# Minibinder design against a bacterial AsnC-family regulator

The target is a bacterial transcriptional regulator of the AsnC family. The site lay mainly on one helix, which displays a threonine, a leucine and several charged side chains, together with the loop before it and a few residues from neighboring helices.

Target sequence: MKERPLVLDEVDRRIIEELQRNGRESYKNIARKLGVSDGTVRLRTERMIKNDYLRITASVNPLYFENSLIAMVGINLEERANPAIMEKISKVNGVQSVINVSGRFDLLVEVFVQSRNAFRQFLVDDLSNVGCIKSTETFMFLDAIDKWAEHKE

Starting binder, a 64-residue minibinder: HMTERELLQMQLADNIEYRQLAIERKNNGEDPASSPGMPPGYTFDKRIADAEKDIAKFKYLLAQ

All structures and binding outcomes here came from computer modelling, and none was measured. The starting binder laid its first helix across the site, with further contacts from its second helix and the long loop between them. Each design was made from, and compared with, the best sequence up to that point, called the parent sequence. All swaps were in the binder.

Design 1. Met38→Arg changed a loop residue that rested against target Tyr27, Arg42 and Glu46. The calculation showed no clear preference between the two, and the parent sequence stayed. The arginine lay against target Tyr27 and hydrogen-bonded to it, but also brought its positive charge near target Arg42. The new bond and the repulsion may have cancelled out.

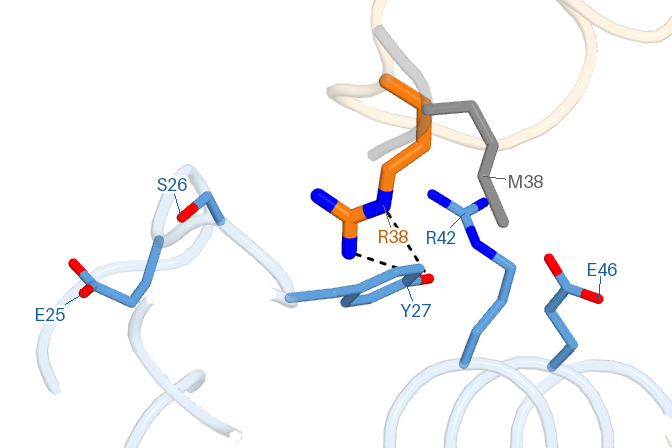
Met38→Arg near target Tyr27, Arg42 and Glu46, with the old side chain in gray, the new one in orange and target residues in blue. Here and below, any dashes link polar atoms that lie close in one sampled model; only those that persist from model to model count as bonds in the text.

Design 2. Tyr18→Trp enlarged an aromatic residue in the first helix that leaned on target Arg42 and Leu43. Predicted binding was essentially unchanged, so the swap was not kept. Tryptophan held both contacts and also reached target Gly39 and Glu46. There was evidently room for a bigger ring, but covering more surface brought no clear benefit.

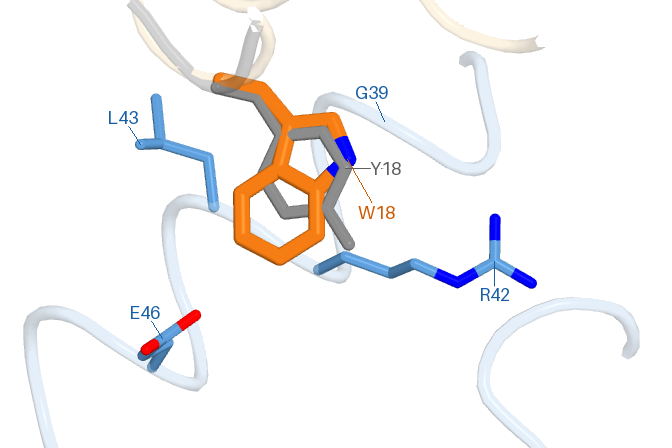
Tyr18→Trp with target Gly39, Arg42, Leu43 and Glu46.

Design 3. Asp14→Ile replaced a first-helix residue that hydrogen-bonded to target Thr40, formed a salt bridge with target Arg44 and sat against target Thr40 and Leu43. The calculation strongly disfavored the swap, and the binder could no longer be placed reliably on the target. Isoleucine might suit the neighboring leucine, but its side chain can neither accept a hydrogen bond nor balance an arginine's charge, which probably explains the loss.

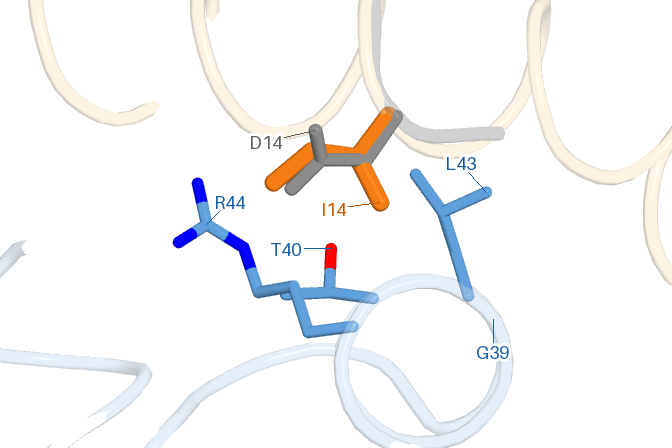
Asp14→Ile, overlaid on the parent's pose, with target Gly39, Thr40, Leu43 and Arg44.

Design 4. Pro39→Glu altered a loop position that had no consistent contact with the target. It was predicted to boost binding, and this design became the parent sequence. The glutamate formed a salt bridge with target Arg42. Around it, binder Tyr18 gained contact with target Gly39, binder Met38 drew back from target Tyr27 and Arg42, and binder Tyr42 lost its hydrogen bond to that arginine. Giving the arginine an acidic partner apparently outweighed those losses.

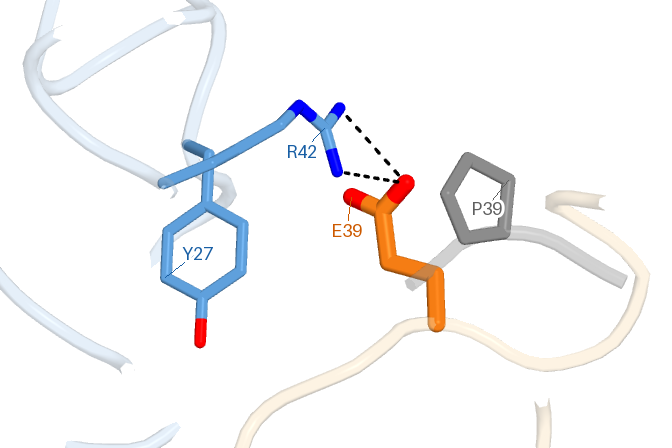
Pro39→Glu with target Tyr27 and Arg42.

Design 5. Ser35→Val + Met38→Arg changed two loop residues that were by then only grazing the target, the serine at Glu46 and the methionine at Arg42 and Glu46. The calculation favored the pair, and both were carried forward. Binder Arg38 hydrogen-bonded to the backbone of target Gly23 and Glu25 and lay against target Tyr27, while binder Val35 brushed target Tyr27, Ile49 and Ile56. Binder Arg47 also came near the like-charged target Arg42. Met38→Arg alone had been neutral in design 1, so the gain could have come from the valine, from the arginine now having binder Glu39 beside it, or from both.

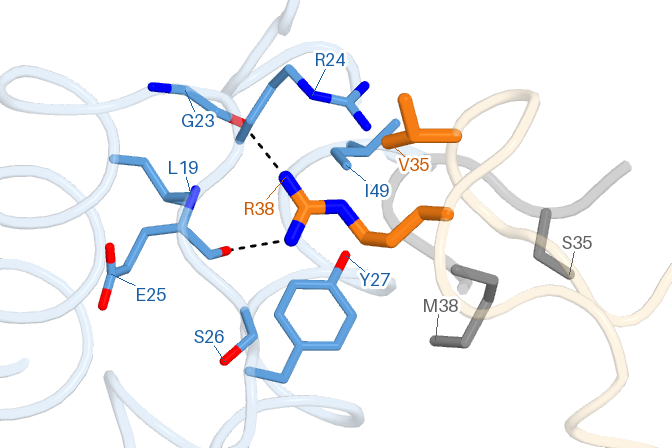
Ser35→Val + Met38→Arg, with the old binder overlaid on the new pose, near target Gly23, Glu25, Tyr27 and Ile49.

Design 6. Met10→Asn + Glu39→Tyr replaced the first-helix methionine that touched target Val11 and the loop glutamate paired with target Arg42. Predicted binding diminished sharply, and both swaps were dropped. The asparagine made only glancing contact with target Arg44, and the tyrosine with target Arg42. A hydrophobic contact and a salt bridge had gone together, as had the bridge from binder Arg47 to target Glu46, so the cost could not be assigned to either swap.

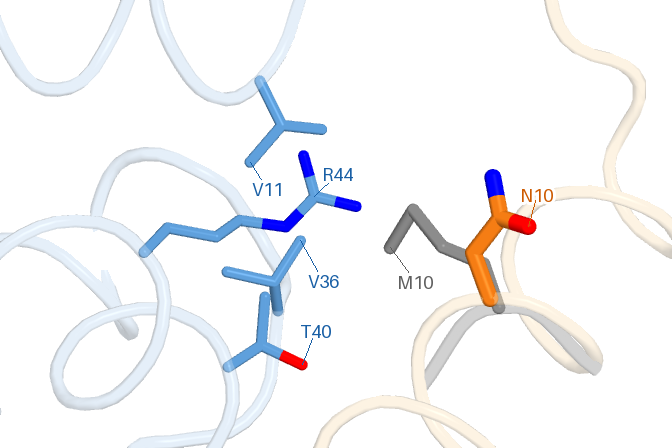
Met10→Asn with target Val11, Val36, Thr40 and Arg44.

Design 7. Asp14→Asn put an amide in place of the carboxylate that engaged target Thr40 and Arg44 beside Leu43. This was heavily disfavored by the calculation, which found no dependable binding pose. Asparagine is almost the same size as aspartate and can still form hydrogen bonds, but it is neutral. The result suggested that the negative charge facing target Arg44 was a key requirement.

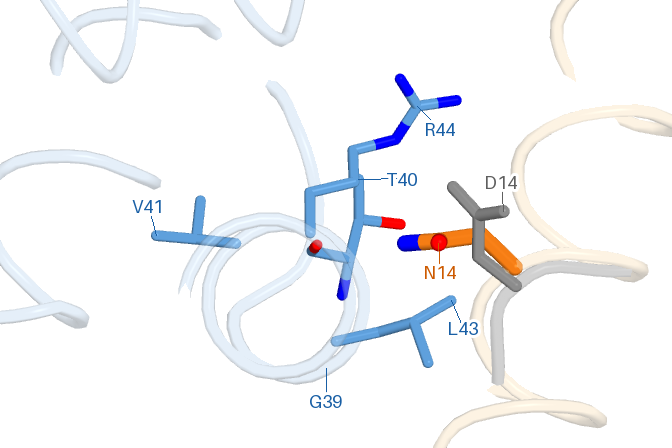
Asp14→Asn, overlaid on the parent's pose, with target Thr40, Leu43 and Arg44.

Design 8. Pro32→Asp + Glu39→Pro changed a loop proline that just reached target Glu46 and restored the original residue in place of the glutamate bridging to target Arg42. The combination was predicted to diminish binding and was set aside. Neither new residue kept up a contact with the target. Losing the salt bridge was the likeliest cause, mirroring design 4, although removing binder Pro32 could also have loosened the loop.

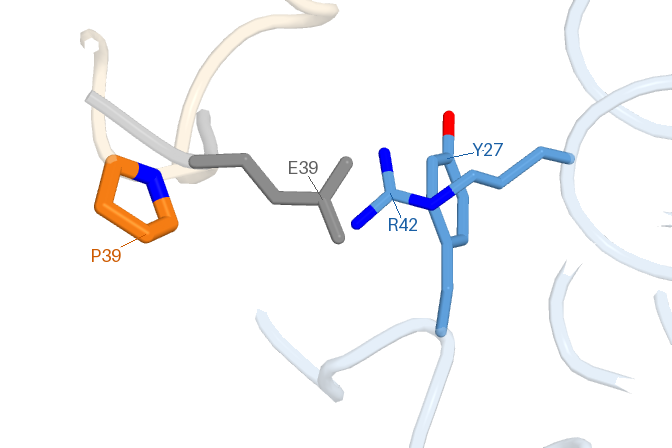
Glu39→Pro with target Tyr27 and Arg42.

Design 9. Asp14→Asn + Tyr18→Phe removed the charge facing target Thr40 and Arg44, along with the hydroxyl of the ring lying on target Arg42 and Leu43. The calculation strongly disfavored this design and left its placement uncertain. Asp14→Asn had done as much alone in design 7, so little could be learned about the phenylalanine.

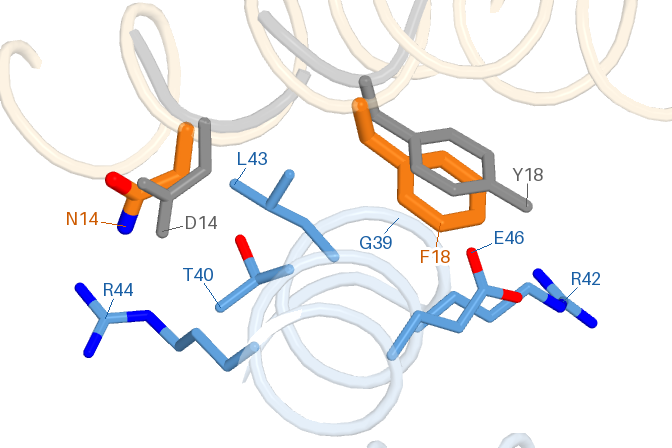
Asp14→Asn + Tyr18→Phe, overlaid on the parent's pose, with target Thr40, Arg42, Leu43 and Arg44.

Design 10. Gln11→Tyr + Tyr18→Ile changed two first-helix residues. The glutamine had touched target Val36 and hydrogen-bonded to the backbone of target Ser37, and the tyrosine had covered target Arg42 and Leu43. A large drop in binding was predicted, with no trustworthy pose. A bulky ring at binder position 11 probably could not reproduce the backbone bond, and isoleucine at 18 lacks a broad, flat face. Either swap could have been responsible.

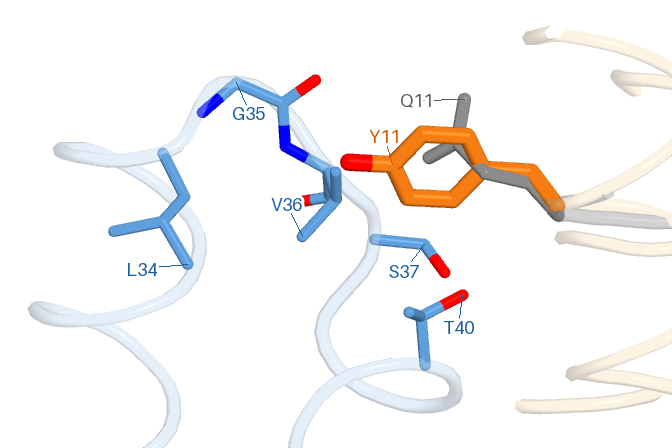
Gln11→Tyr, overlaid on the parent's pose, with target Gly35, Val36, Ser37 and Thr40.

Design 11. Asp14→Glu + Glu17→Arg lengthened the acid that engaged target Thr40, Leu43 and Arg44, and reversed the charge of a nearby residue that touched target Leu43 and bridged to target Arg47. The pair was predicted to diminish binding greatly. Binder Glu14 still reached target Leu43 and Arg44 but lost Thr40, and binder Arg17 only skimmed target Leu43. The whole binder shifted, pulling its Met10 off target Val11. The longer acid may have fitted poorly, and a positive charge was probably unwelcome among the target's arginines, but the two effects were not separated.

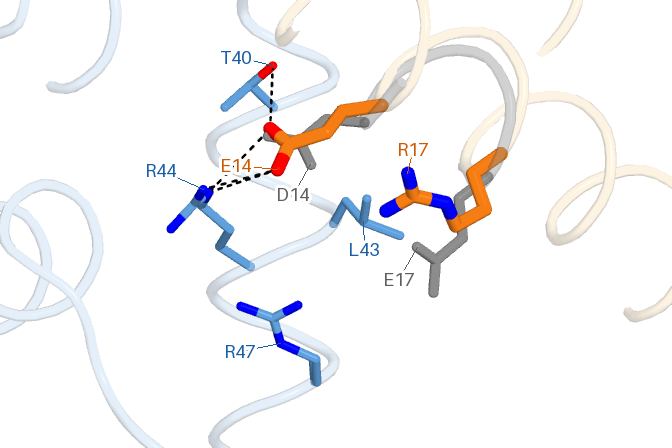
Asp14→Glu + Glu17→Arg with target Thr40, Leu43, Arg44 and Arg47.

Design 12. His1→Ser + Arg47→Gln changed the N-terminal residue, which had no lasting target contact, and a second-helix arginine that bridged to target Glu46 while sitting near target Arg42. This design was favored by the calculation and became the parent sequence. Neither new residue touched the target consistently. Binder Tyr18, however, now lay against target Gly39 and Glu46 and hydrogen-bonded to the latter. Binder Arg25 lost its bridge to target Glu46, and binder Arg38 its bond to target Gly23. Relief of the repulsion with target Arg42 was a plausible reason for the gain, though neither swap was tried alone.

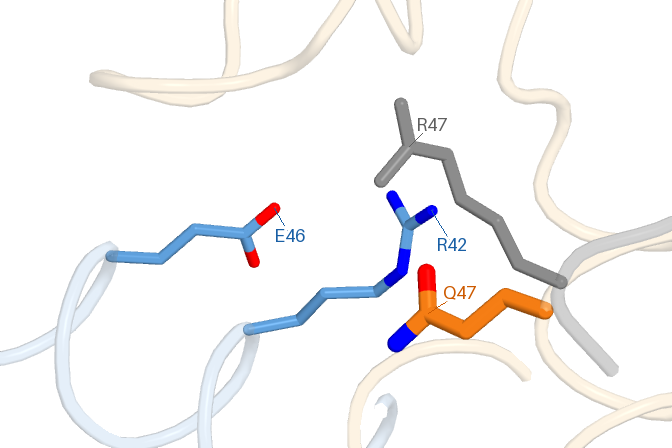
Arg47→Gln with target Arg42 and Glu46.

Design 13. Asp14→Asn + Tyr18→Phe returned on the new parent sequence, where the aspartate still engaged target Thr40 and Arg44 and the tyrosine now hydrogen-bonded to target Glu46. Again the calculation strongly disfavored the pair and settled on no reliable pose. Phenylalanine cannot make that hydrogen bond, but the missing charge at binder position 14 was probably enough to explain the result.

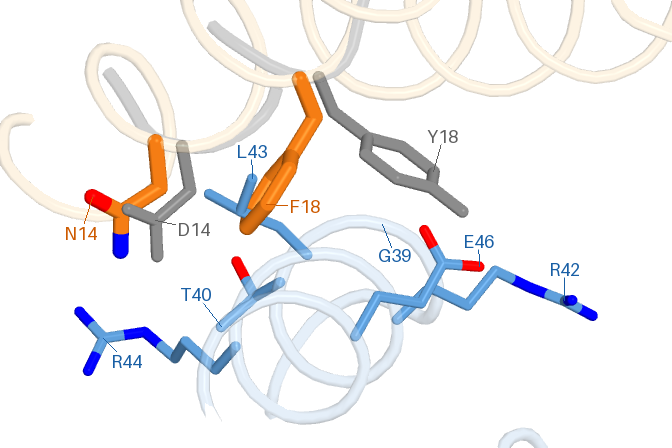
Asp14→Asn + Tyr18→Phe, overlaid on the parent's pose, with target Thr40, Arg42, Arg44 and Glu46.

Design 14. Asp14→Phe + Glu39→Leu put hydrophobic side chains in place of two acids. The first had paired with target Arg44 and Thr40, and the second had paired with target Arg42 while resting on target Tyr27. Predicted binding fell steeply, and the model could not position the binder with confidence. Neither replacement could form a salt bridge, and the outcome agreed with the earlier losses on removing either acid.

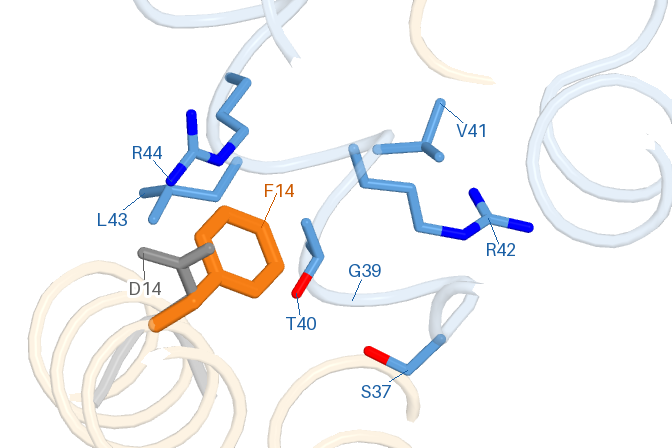
Asp14→Phe, overlaid on the parent's pose, with target Gly39, Thr40, Leu43 and Arg44.

Design 15. Gln11→Tyr + Gly37→Phe replaced the glutamine bonded to the backbone of target Ser37 and a loop glycine whose own backbone hydrogen-bonded to target Tyr27. The calculation disfavored this design by a wide margin, and no convincing pose emerged. Glycine permits backbone angles that phenylalanine adopts poorly, so the loop may have been distorted. Both designs containing Gln11→Tyr fared badly, which cast suspicion on that swap without isolating it.

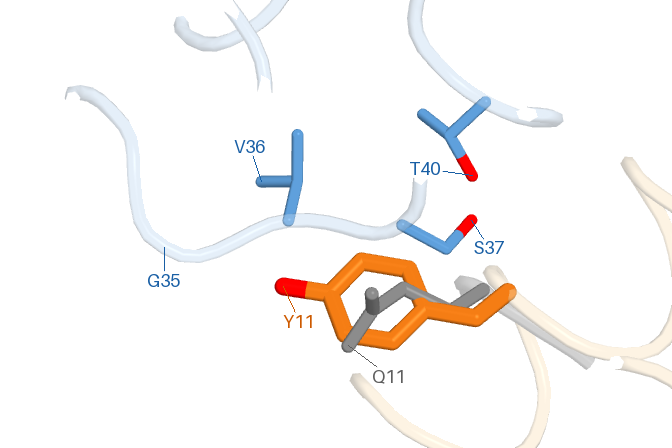
Gln11→Tyr with target Gly35, Val36, Ser37 and Thr40.

Design 16. Glu39→Asp shortened by one carbon the loop acid that lay on target Tyr27 and bridged to target Arg42. The swap was predicted to diminish binding markedly and was not kept. Aspartate retained the salt bridge but lost the contact with target Tyr27. Binder Tyr18 also let go of target Glu46, which paired with binder Arg25 again, and binder Pro36 left target Lys50. Charge alone seemed insufficient here, perhaps because the loop had to move for the shorter side chain to reach the arginine.

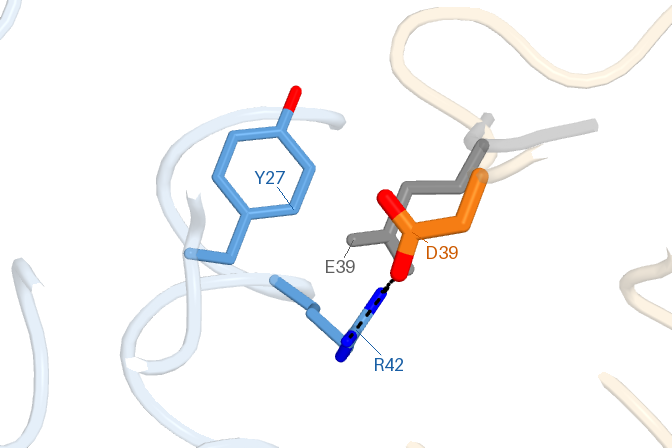
Glu39→Asp with target Tyr27 and Arg42.

The best sequence overall was design 12, which carried His1→Ser + Ser35→Val + Met38→Arg + Pro39→Glu + Arg47→Gln. The calculation strongly favored it over the starting binder and modelled its interface with confidence.

Final binder: SMTERELLQMQLADNIEYRQLAIERKNNGEDPASVPGREPGYTFDKQIADAEKDIAKFKYLLAQ

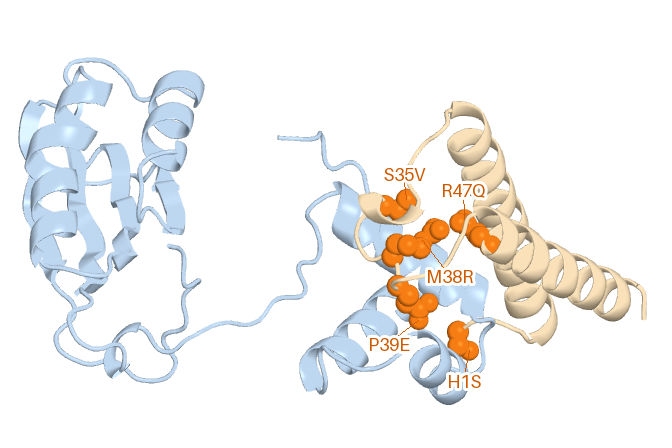
The whole final complex, with the target in pale blue, the binder in pale orange and the side chains that differ from the start as orange spheres.

For this target, the predictions favored two precisely placed acids on the binder. Asp14 paired with target Arg44 and Thr40, and every design that replaced it fared much worse. Glu39 paired with target Arg42 while resting on Tyr27, and needed its length as well as its charge. Between them, binder position 18 suited a large aromatic ring over target Arg42 and Leu43, with tyrosine and tryptophan about equal when compared.

The favored binder also kept Met10 on target Val11, Gln11 bonded to the backbone of target Ser37, Glu17 on target Leu43, and Gly37 bonded to target Tyr27. It had gained Val35 and Arg38, the latter ending in a salt bridge with target Glu46. Support for each of these came only from combined swaps. The predictions argued against neutralizing or resizing either key acid and, less firmly, against bulky rings at binder positions 11 and 37 or positive charge at 17 and 47, close to the target's arginines.